Changes to a minibinder against a thioredoxin domain-containing protein

Target, a thioredoxin domain-containing protein from Pseudobdellovibrionaceae, or one domain of it: MAAEFFEAYNFEQITDEEFAVKINANENADKLVCVFFWGHDCPNCEVAKKVLVDRKAEVDQLDMKWYQANIYEDFNLATRFGIFGIPIFIFFKNGKKLGKISPFPGFEPFYEAVSKLL

Starting binder, 91 residues: NEIIEIIKAMIEAAKKGDKEELFRLIAELMQIVMKYRGEDEEVDEEEMERFWKTMSRSFKEFIFLLLYRNVSKIDPEAADLFVELFDILFQ

Predicted structure:
Amino acid sequence: MAAEFFEAYNFEQITDEEFAVKINANENADKLVCVFFWGHDCPNCEVAKKVLVDRKAEVDQLDMKWYQANIYEDFNLATRFGIFGIPIFIFFKNGKKLGKISPFPGFEPFYEAVSKLL
Amino acid sequence: NEIIEIIKAMIEAAKKGDKEELFRLIAELMQIVMKYRGEDEEVDEEEMERFWKTMSRSFKEFIFLLLYRNVSKIDPEAADLFVELFDILFQ
Repeated sequence: MAAEFFEAYNFEQITDEEFAVKINANENADKLVCVFFWGHDCPNCEVAKKVLVDRKAEVDQLDMKWYQANIYEDFNLATRFGIFGIPIFIFFKNGKKLGKISPFPGFEPFYEAVSKLL
Repeated sequence: NEIIEIIKAMIEAAKKGDKEELFRLIAELMQIVMKYRGEDEEVDEEEMERFWKTMSRSFKEFIFLLLYRNVSKIDPEAADLFVELFDILFQ
């Protein structure tokens, strides 16, 4: 369930207004950053959340910063990235977009893709 | 004016039940909206097609509201035309 995911991970919310500031924050320098876009009425979002919880030990080994955004709560952020569906994971380093994962492909392809960006 | 022509085409596609043409026009409008915001991203039509087939009605309504809000900032007259489109698709 969604509550279990947010209890396990405690990802910081990001908004369009603060996006540039947070992505370029000094604490994120030279670090992989992932923004997880999700929302209600999204079975594939719930699958992604469950898989990430089930494999938390492996996810925690990835040296990266997570943000999350509920797309229903931020029209401007959804527009910024042309969000036509969820879930979507978008990756940044030093303010530069590196790529995205969409839709969620299951744990092994997700883990492999993220490992290549580290 | 470009936006007005796209919305008119969307209305016609919606009236005909031409889901593929409507989908193509939605993608085109999103690209224009993103360009007006100064975003350099290109819309991935294959990705959008996959999502559109599987996303809920409430998510699709959210996308149309998102487009309406952005069109209203760019061209208020085009936004009035968008209301007609809403009525066809969701009423």

The site comprised a helical stretch of the target from Ile71 to Phe81 and the following loop through Phe84, Gly85 and Ile86, with Arg80, Lys97 and Lys100 at its edge. The binder covered this largely nonpolar surface with helices 2, 3 and 4 and their connecting loops. All structures and outcomes here were computed and may not match real binding. Throughout, changed residues belong to the binder, and the residues they touch belong to the target.

Trial 1 made Ile63→Val + Leu66→Val in helix 4, where Ile63 touched Phe84 and Leu66 touched Phe75, Ala78 and Thr79. The pair was predicted to favor binding and became the working design. Val63 kept Phe84, while Val66 kept only Phe75. Smaller side chains may have let the helix settle better, though the contacts did not explain the gain.

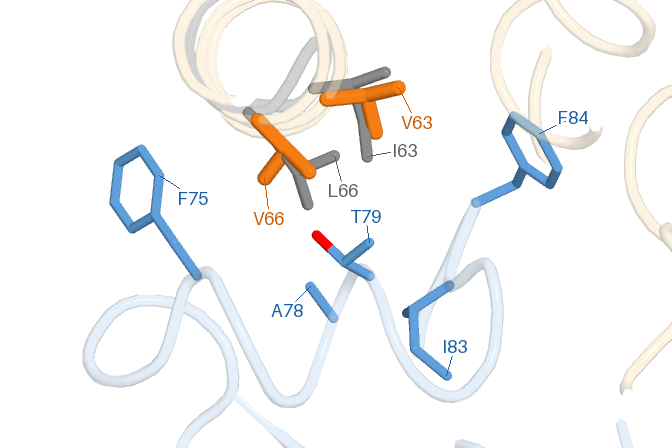
Ile63→Val and Leu66→Val, old side chains gray and new ones orange, with target residues including Phe75 and Phe84 in blue. Throughout, dashed lines are the polar contacts of just the one model drawn; the description keeps to bonds found in a majority of the models.

Trial 2 made Glu41→Ala + Arg50→Ala + Asn70→Asp. Loop residue Glu41 lay against Phe81 and formed a salt bridge with Lys97, while Arg50 hydrogen-bonded to the Ser102 backbone and Asn70 to Thr79. Predicted binding was far looser, and the changes were dropped. No reliable pose emerged. Disturbing several polar links together may have been too costly.

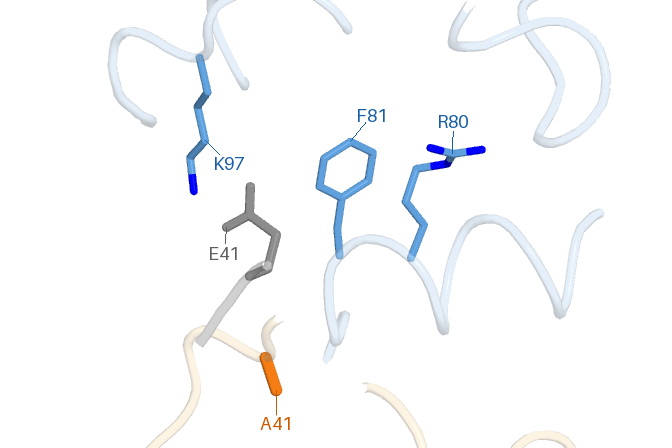
Glu41→Ala, overlaid on the earlier pose, near target Phe81 and Lys97.

Trial 3 made Glu41→Lys + Met48→Lys, replacing the partner of target Lys97 and a helix 3 contact with Phe84. The computed outcome was essentially no change, and the working design stood. Lys41 made no lasting contact, while Lys48 still touched Phe84, close to the like charge of Lys100. The bridge to Lys97 was apparently dispensable here, perhaps because binder Phe23 and Trp52 now reached Phe84.

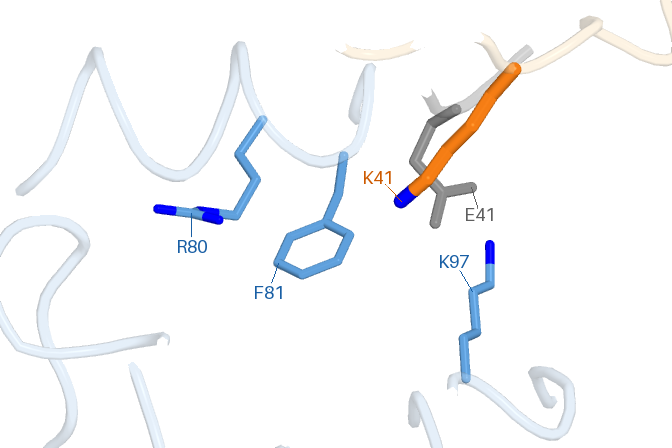
Glu41→Lys near target Arg80, Phe81 and Lys97.

Trial 4 tried Glu41→Asn + Phe62→Tyr. Glu41 paired with Lys97, and Phe62 in helix 4 sat among Ile71, Tyr72, Phe75 and Ala78. Modelled binding dropped sharply, and neither change was kept. The binder could not be placed with confidence. A hydroxyl may suit that nonpolar pocket poorly, but its effect was not isolated.

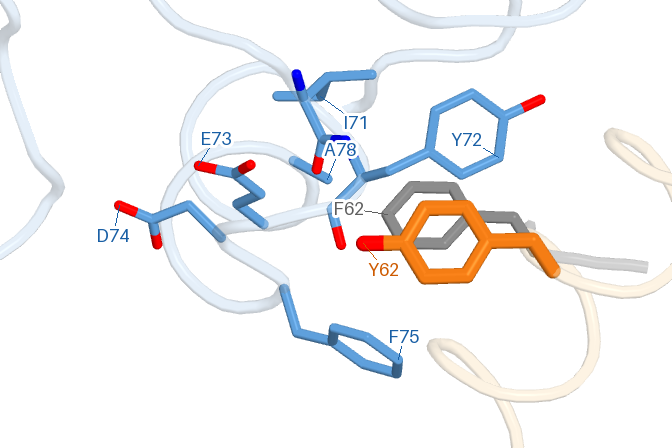
Phe62→Tyr, overlaid on the earlier pose, with target Ile71, Tyr72 and Phe75.

Trial 5 made Glu39→Ile + Glu41→Asp in the loop, where Glu39 touched Arg80 and Glu41 touched Phe81 and Lys97. The pair was favorable for predicted binding and was carried forward. Ile39 lay against Thr79 and Arg80, and Asp41 held the Lys97 bridge while leaving Phe81. The loop probably benefited from adding nonpolar contact while retaining a charge pair.

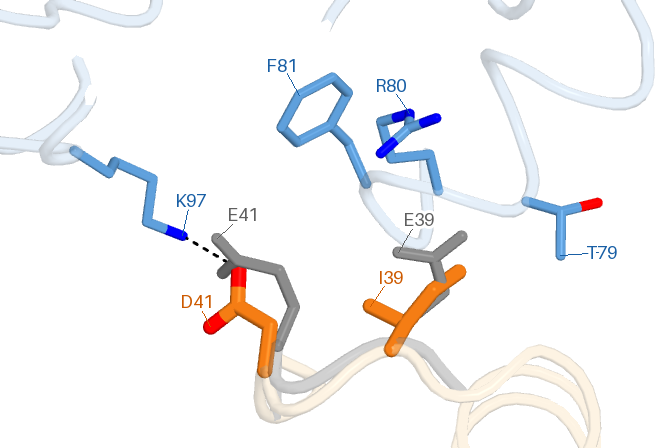
Glu39→Ile and Glu41→Asp with target Thr79, Arg80 and Lys97.

Trial 6 made Met30→Gln + Phe59→Met + Leu65→Lys. Met30 in helix 2 touched Gly82 and Phe84. In helix 4, Phe59 spanned Ile71, Tyr72 and Phe84 through Ile86, and Leu65 touched Phe75. The variant was predicted to bind more tightly and became the working design. Gln30 hydrogen-bonded to the Gly82 backbone, Met59 kept Tyr72 and Ile86, and Lys65 stayed on Phe75. The new bond and a more flexible side chain at 59 may both have helped.

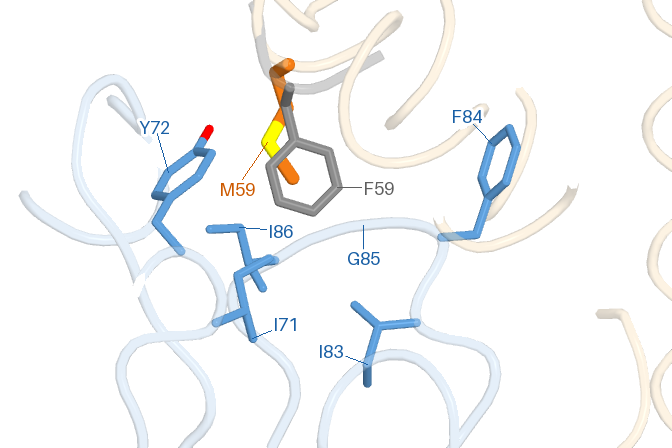
Phe59→Met with target Tyr72, Phe84 and Ile86.

Trial 7 made Ile39→Leu + Asp41→Thr + Phe62→Trp. By then Ile39 touched Phe81, Asp41 bridged Lys97 and Lys100, and Phe62 occupied the pocket by Phe75. The computed outcome was a steep decline, so the set was discarded. Leu39 moved to Arg80, Thr41 had no stable partner, and Trp62 kept the pocket contacts. Lost salt bridges and the loss of binder Gln30's bond to Gly82 were plausible causes.

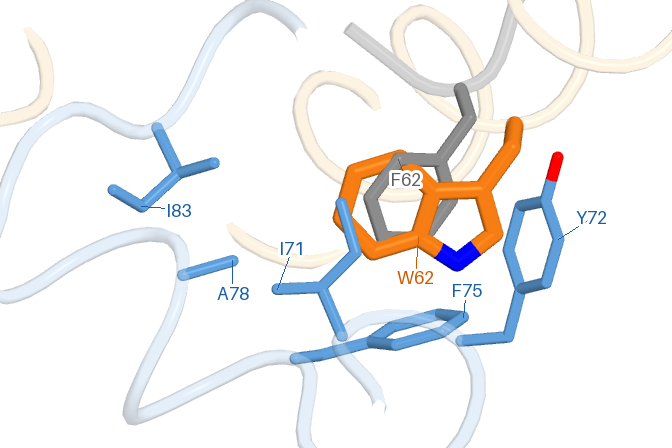
Phe62→Trp with target Ile71, Tyr72, Phe75 and Ala78.

Trial 8 tried Glu12→Arg + Thr54→Asn + Ser58→Arg. Only Ser58 had a regular contact, a hydrogen bond to the target's own Asp41. Predicted binding fell a long way, and the working design was retained. With no dependable pose, the contacts could not show which change was responsible.

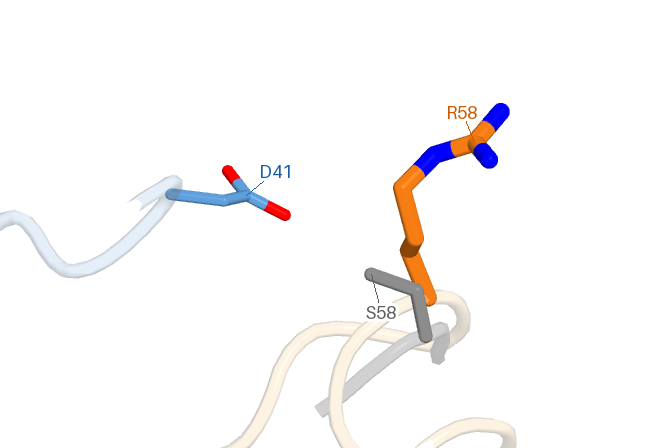
Ser58→Arg with target Asp41.

Trial 9 made Asp41→Trp + Glu47→Asn. Binder Asp41 paired with Lys97 and Lys100, and Glu47 in helix 3 rested on Ser102 and Pro103. The pair was predicted to be strongly unfavorable and was dropped. Trp41 only grazed Phe81, while Asn47 kept Pro103 and bonded to the Ser102 backbone. Removing two acids near the target's lysines probably cost electrostatic attraction.

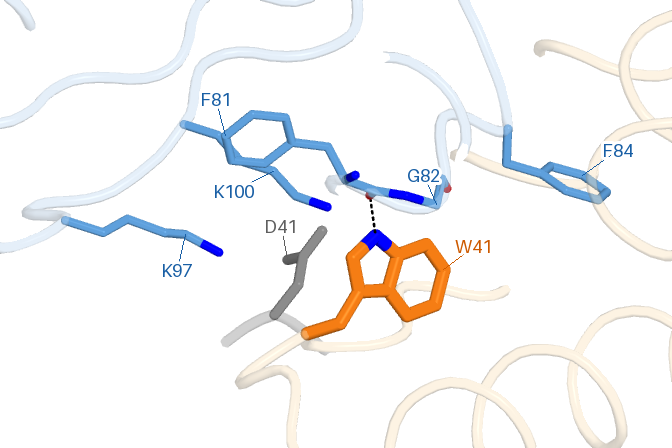
Asp41→Trp with target Phe81, Lys97 and Lys100.

Trial 10 made Val63→Ile + Lys65→Pro, at positions touching Phe84 and Phe75 respectively. Binding was computed to be much looser, and the variant was set aside. No convincing pose was found. Proline was the likelier cause, since it lacks the backbone NH needed within a helix, and the starting binder had docked with Ile63.

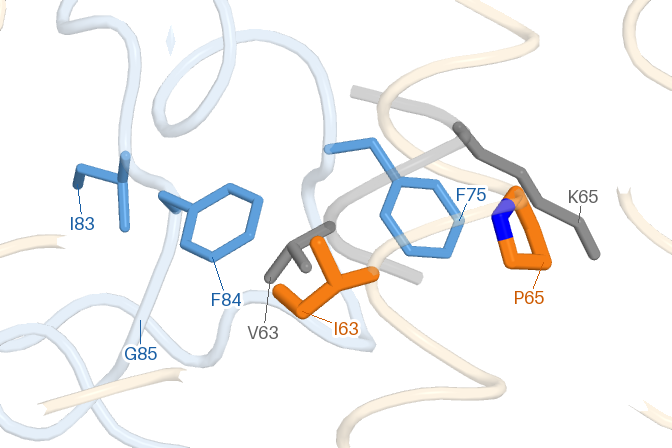
Val63→Ile and Lys65→Pro with target Phe75 and Phe84.

Trial 11 made Phe51→Asn + Arg69→Asp. Phe51 in helix 3 covered Gly85, Ile86 and Pro103, while Arg69 in helix 4 touched Phe75 and Thr79 and hydrogen-bonded to Asn76. The outcome was a large predicted decline, and neither change was kept. Asn51 merely brushed Ser102 and Pro103, and Asp69 lost the Asn76 bond. Either the missing ring or the charge reversal could have been responsible.

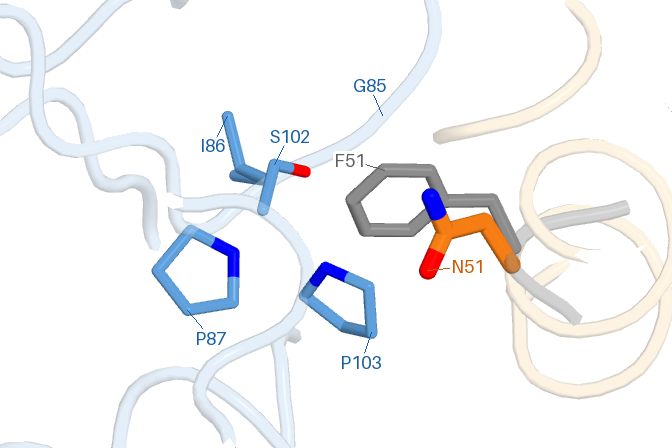
Phe51→Asn with target Gly85, Ile86 and Pro103.

Trial 12 tried Met59→Phe + Val63→Ile, restoring two starting residues. Met59 touched Tyr72 and Ile86, and Val63 touched Phe84. Modelled binding dropped, so Met59 and Val63 stayed. Phe59 added Phe84 and Gly85, and Ile63 kept Phe84, but binder Gln30 switched its bond to Thr79 and binder Ile39 left Phe81. Extra bulk in the middle may have displaced contacts farther out.

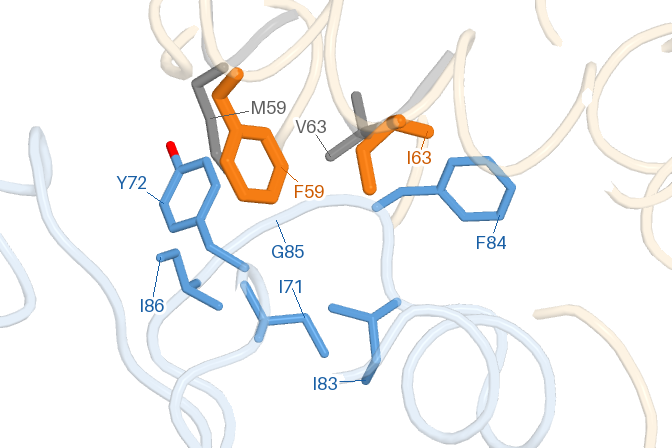
Met59→Phe and Val63→Ile with target Tyr72, Phe84 and Ile86.

Trial 13 made Ile39→Gln + Lys65→Glu, at residues lying on Phe81 and Phe75 respectively. The pair was very unfavorable for computed binding and was rejected. Gln39 still reached Phe81, but Glu65 lost contact, the pose shifted, and binder Asp41 lost Lys100. Glutamate's shorter nonpolar stem may cover Phe75 less well than lysine or leucine does.

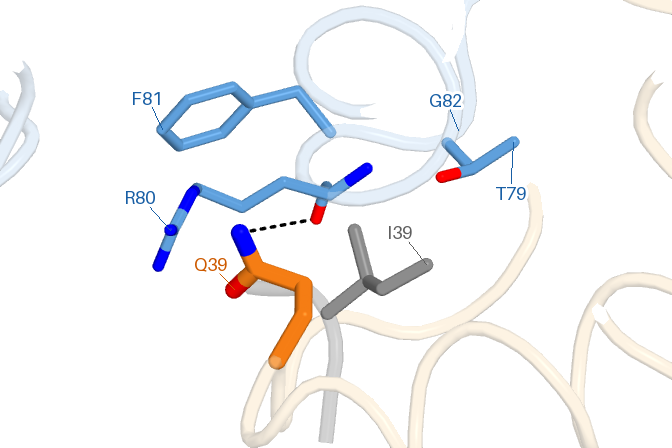
Ile39→Gln with target Arg80 and Phe81.

Trial 14 made Ile39→Ser + Phe62→Met, replacing the contact with Phe81 and the ring between Tyr72 and Phe75. The variant was expected to bind far more loosely and was not kept. Its placement on the target was uncertain. Giving up nonpolar bulk at both sites was a possible reason.

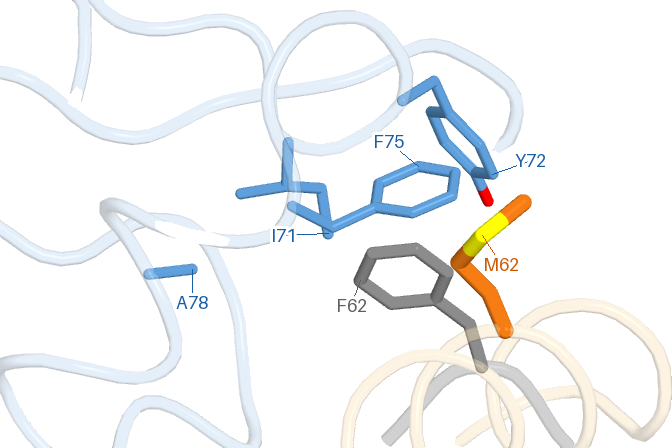
Phe62→Met with target Ile71, Tyr72, Phe75 and Ala78.

Trial 15 made Phe51→Trp + Arg69→Trp. Phe51 lay over Gly85, Ile86 and Pro103, and Arg69 met Phe75, Asn76 and Thr79. The modelled outcome was a severe decline, leaving the working design unchanged. Trp51 added Phe84 and a hydrogen bond to Ser102, while Trp69 touched Phe75 and Asn76 without bonding. The larger rings may have unsettled the fit, since binder Gln30 and Ile39 changed partners.

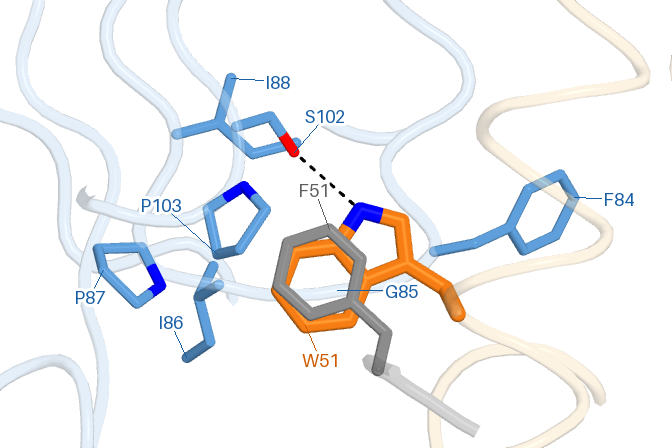
Phe51→Trp with target Phe84, Ile86, Ser102 and Pro103.

Trial 16 tried Leu22→Phe + Met34→Leu + Ser58→Arg. The first two, in helix 2, had no lasting target contact, and Ser58 bonded to target Asp41. Predicted binding rose, and all three were carried forward. Phe22 stayed off the target, Leu34 skimmed Phe81 and Gly82, and Arg58 lay against Tyr72. Binder Arg37 also gained Thr79 and Arg80, which may have contributed. Arg58 had appeared in trial 8 too, so that result probably depended on the accompanying changes.

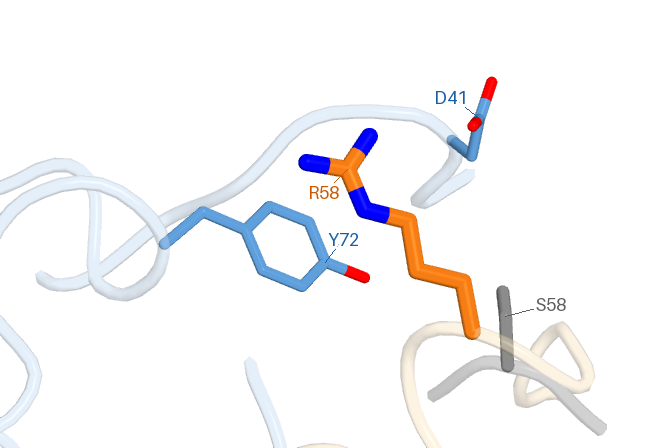
Ser58→Arg with target Asp41 and Tyr72.

Trial 17 made Phe51→Tyr + Phe62→Trp, altering the ring over Gly85, Ile86 and Pro103 and the ring in the Phe75 pocket. The pair was about neutral for predicted binding and was not adopted. Tyr51 added Ser102 and a hydrogen bond to the Pro87 backbone, while Trp62 lost Ala78. Both rings seemed tolerated, unless their effects cancelled, which pointed toward the loop changes as the trouble in trial 7.

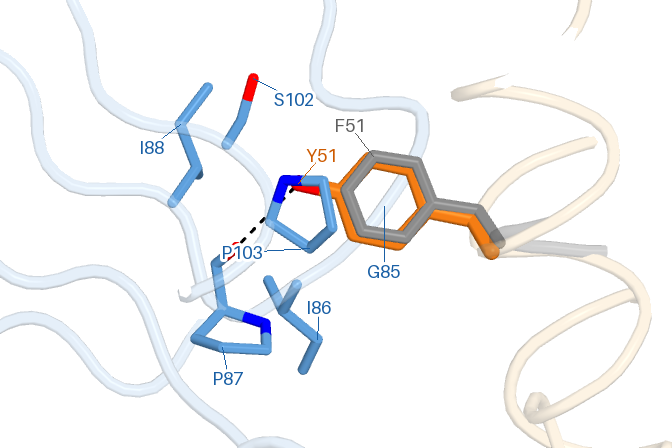
Phe51→Tyr with target Ile86, Pro87, Ser102 and Pro103.

The best design combined the changes from trials 1, 5, 6 and 16. It had a confidently modelled interface and was predicted to bind far better than the starting binder.

Final sequence: NEIIEIIKAMIEAAKKGDKEEFFRLIAELQQIVLKYRGIDDEVDEEEMERFWKTMSRRMKEFVFKVLYRNVSKIDPEAADLFVELFDILFQ

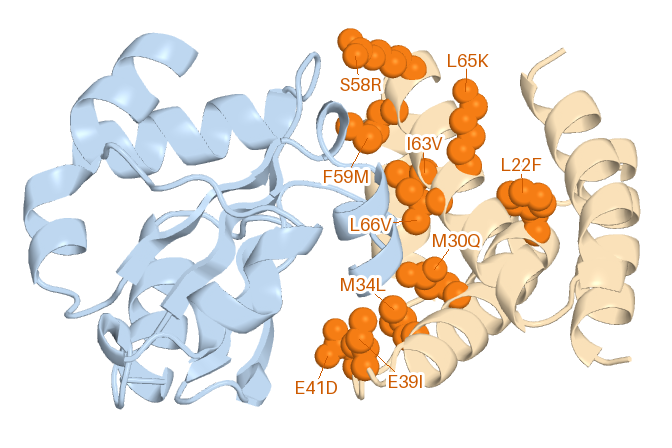
The final complex, target pale blue and binder pale orange, with side chains that differ from the start as orange spheres.

The predictions favored aromatic rings at two binder positions, 51 over target Gly85, Ile86 and Pro103, and 62 among target Ile71, Tyr72, Phe75 and Ala78. Phenylalanine sufficed at both. Around them they favored modest nonpolar side chains, methionine at 59 and valine at 63 and 66, with binder Ile26, Met48, Trp52 and Met55 also gathered on target Phe84. At the rim, the favored binder laid Arg58 on Tyr72, Lys65 and Arg69 on Phe75, and Ile39 on Phe81. Its Gln30, Arg37 and Asn70 bonded to the target's backbone, and its acids at 41 and 47 faced Lys97 and Lys100.

The predictions went against variants that removed both of those acids, put proline or glutamate at 65, restored bulk at 59 and 63, gave up a ring at 51 or 62, or placed tryptophan at both 51 and 69. Because every trial combined changes, these preferences were better supported as combinations than as rules for single residues.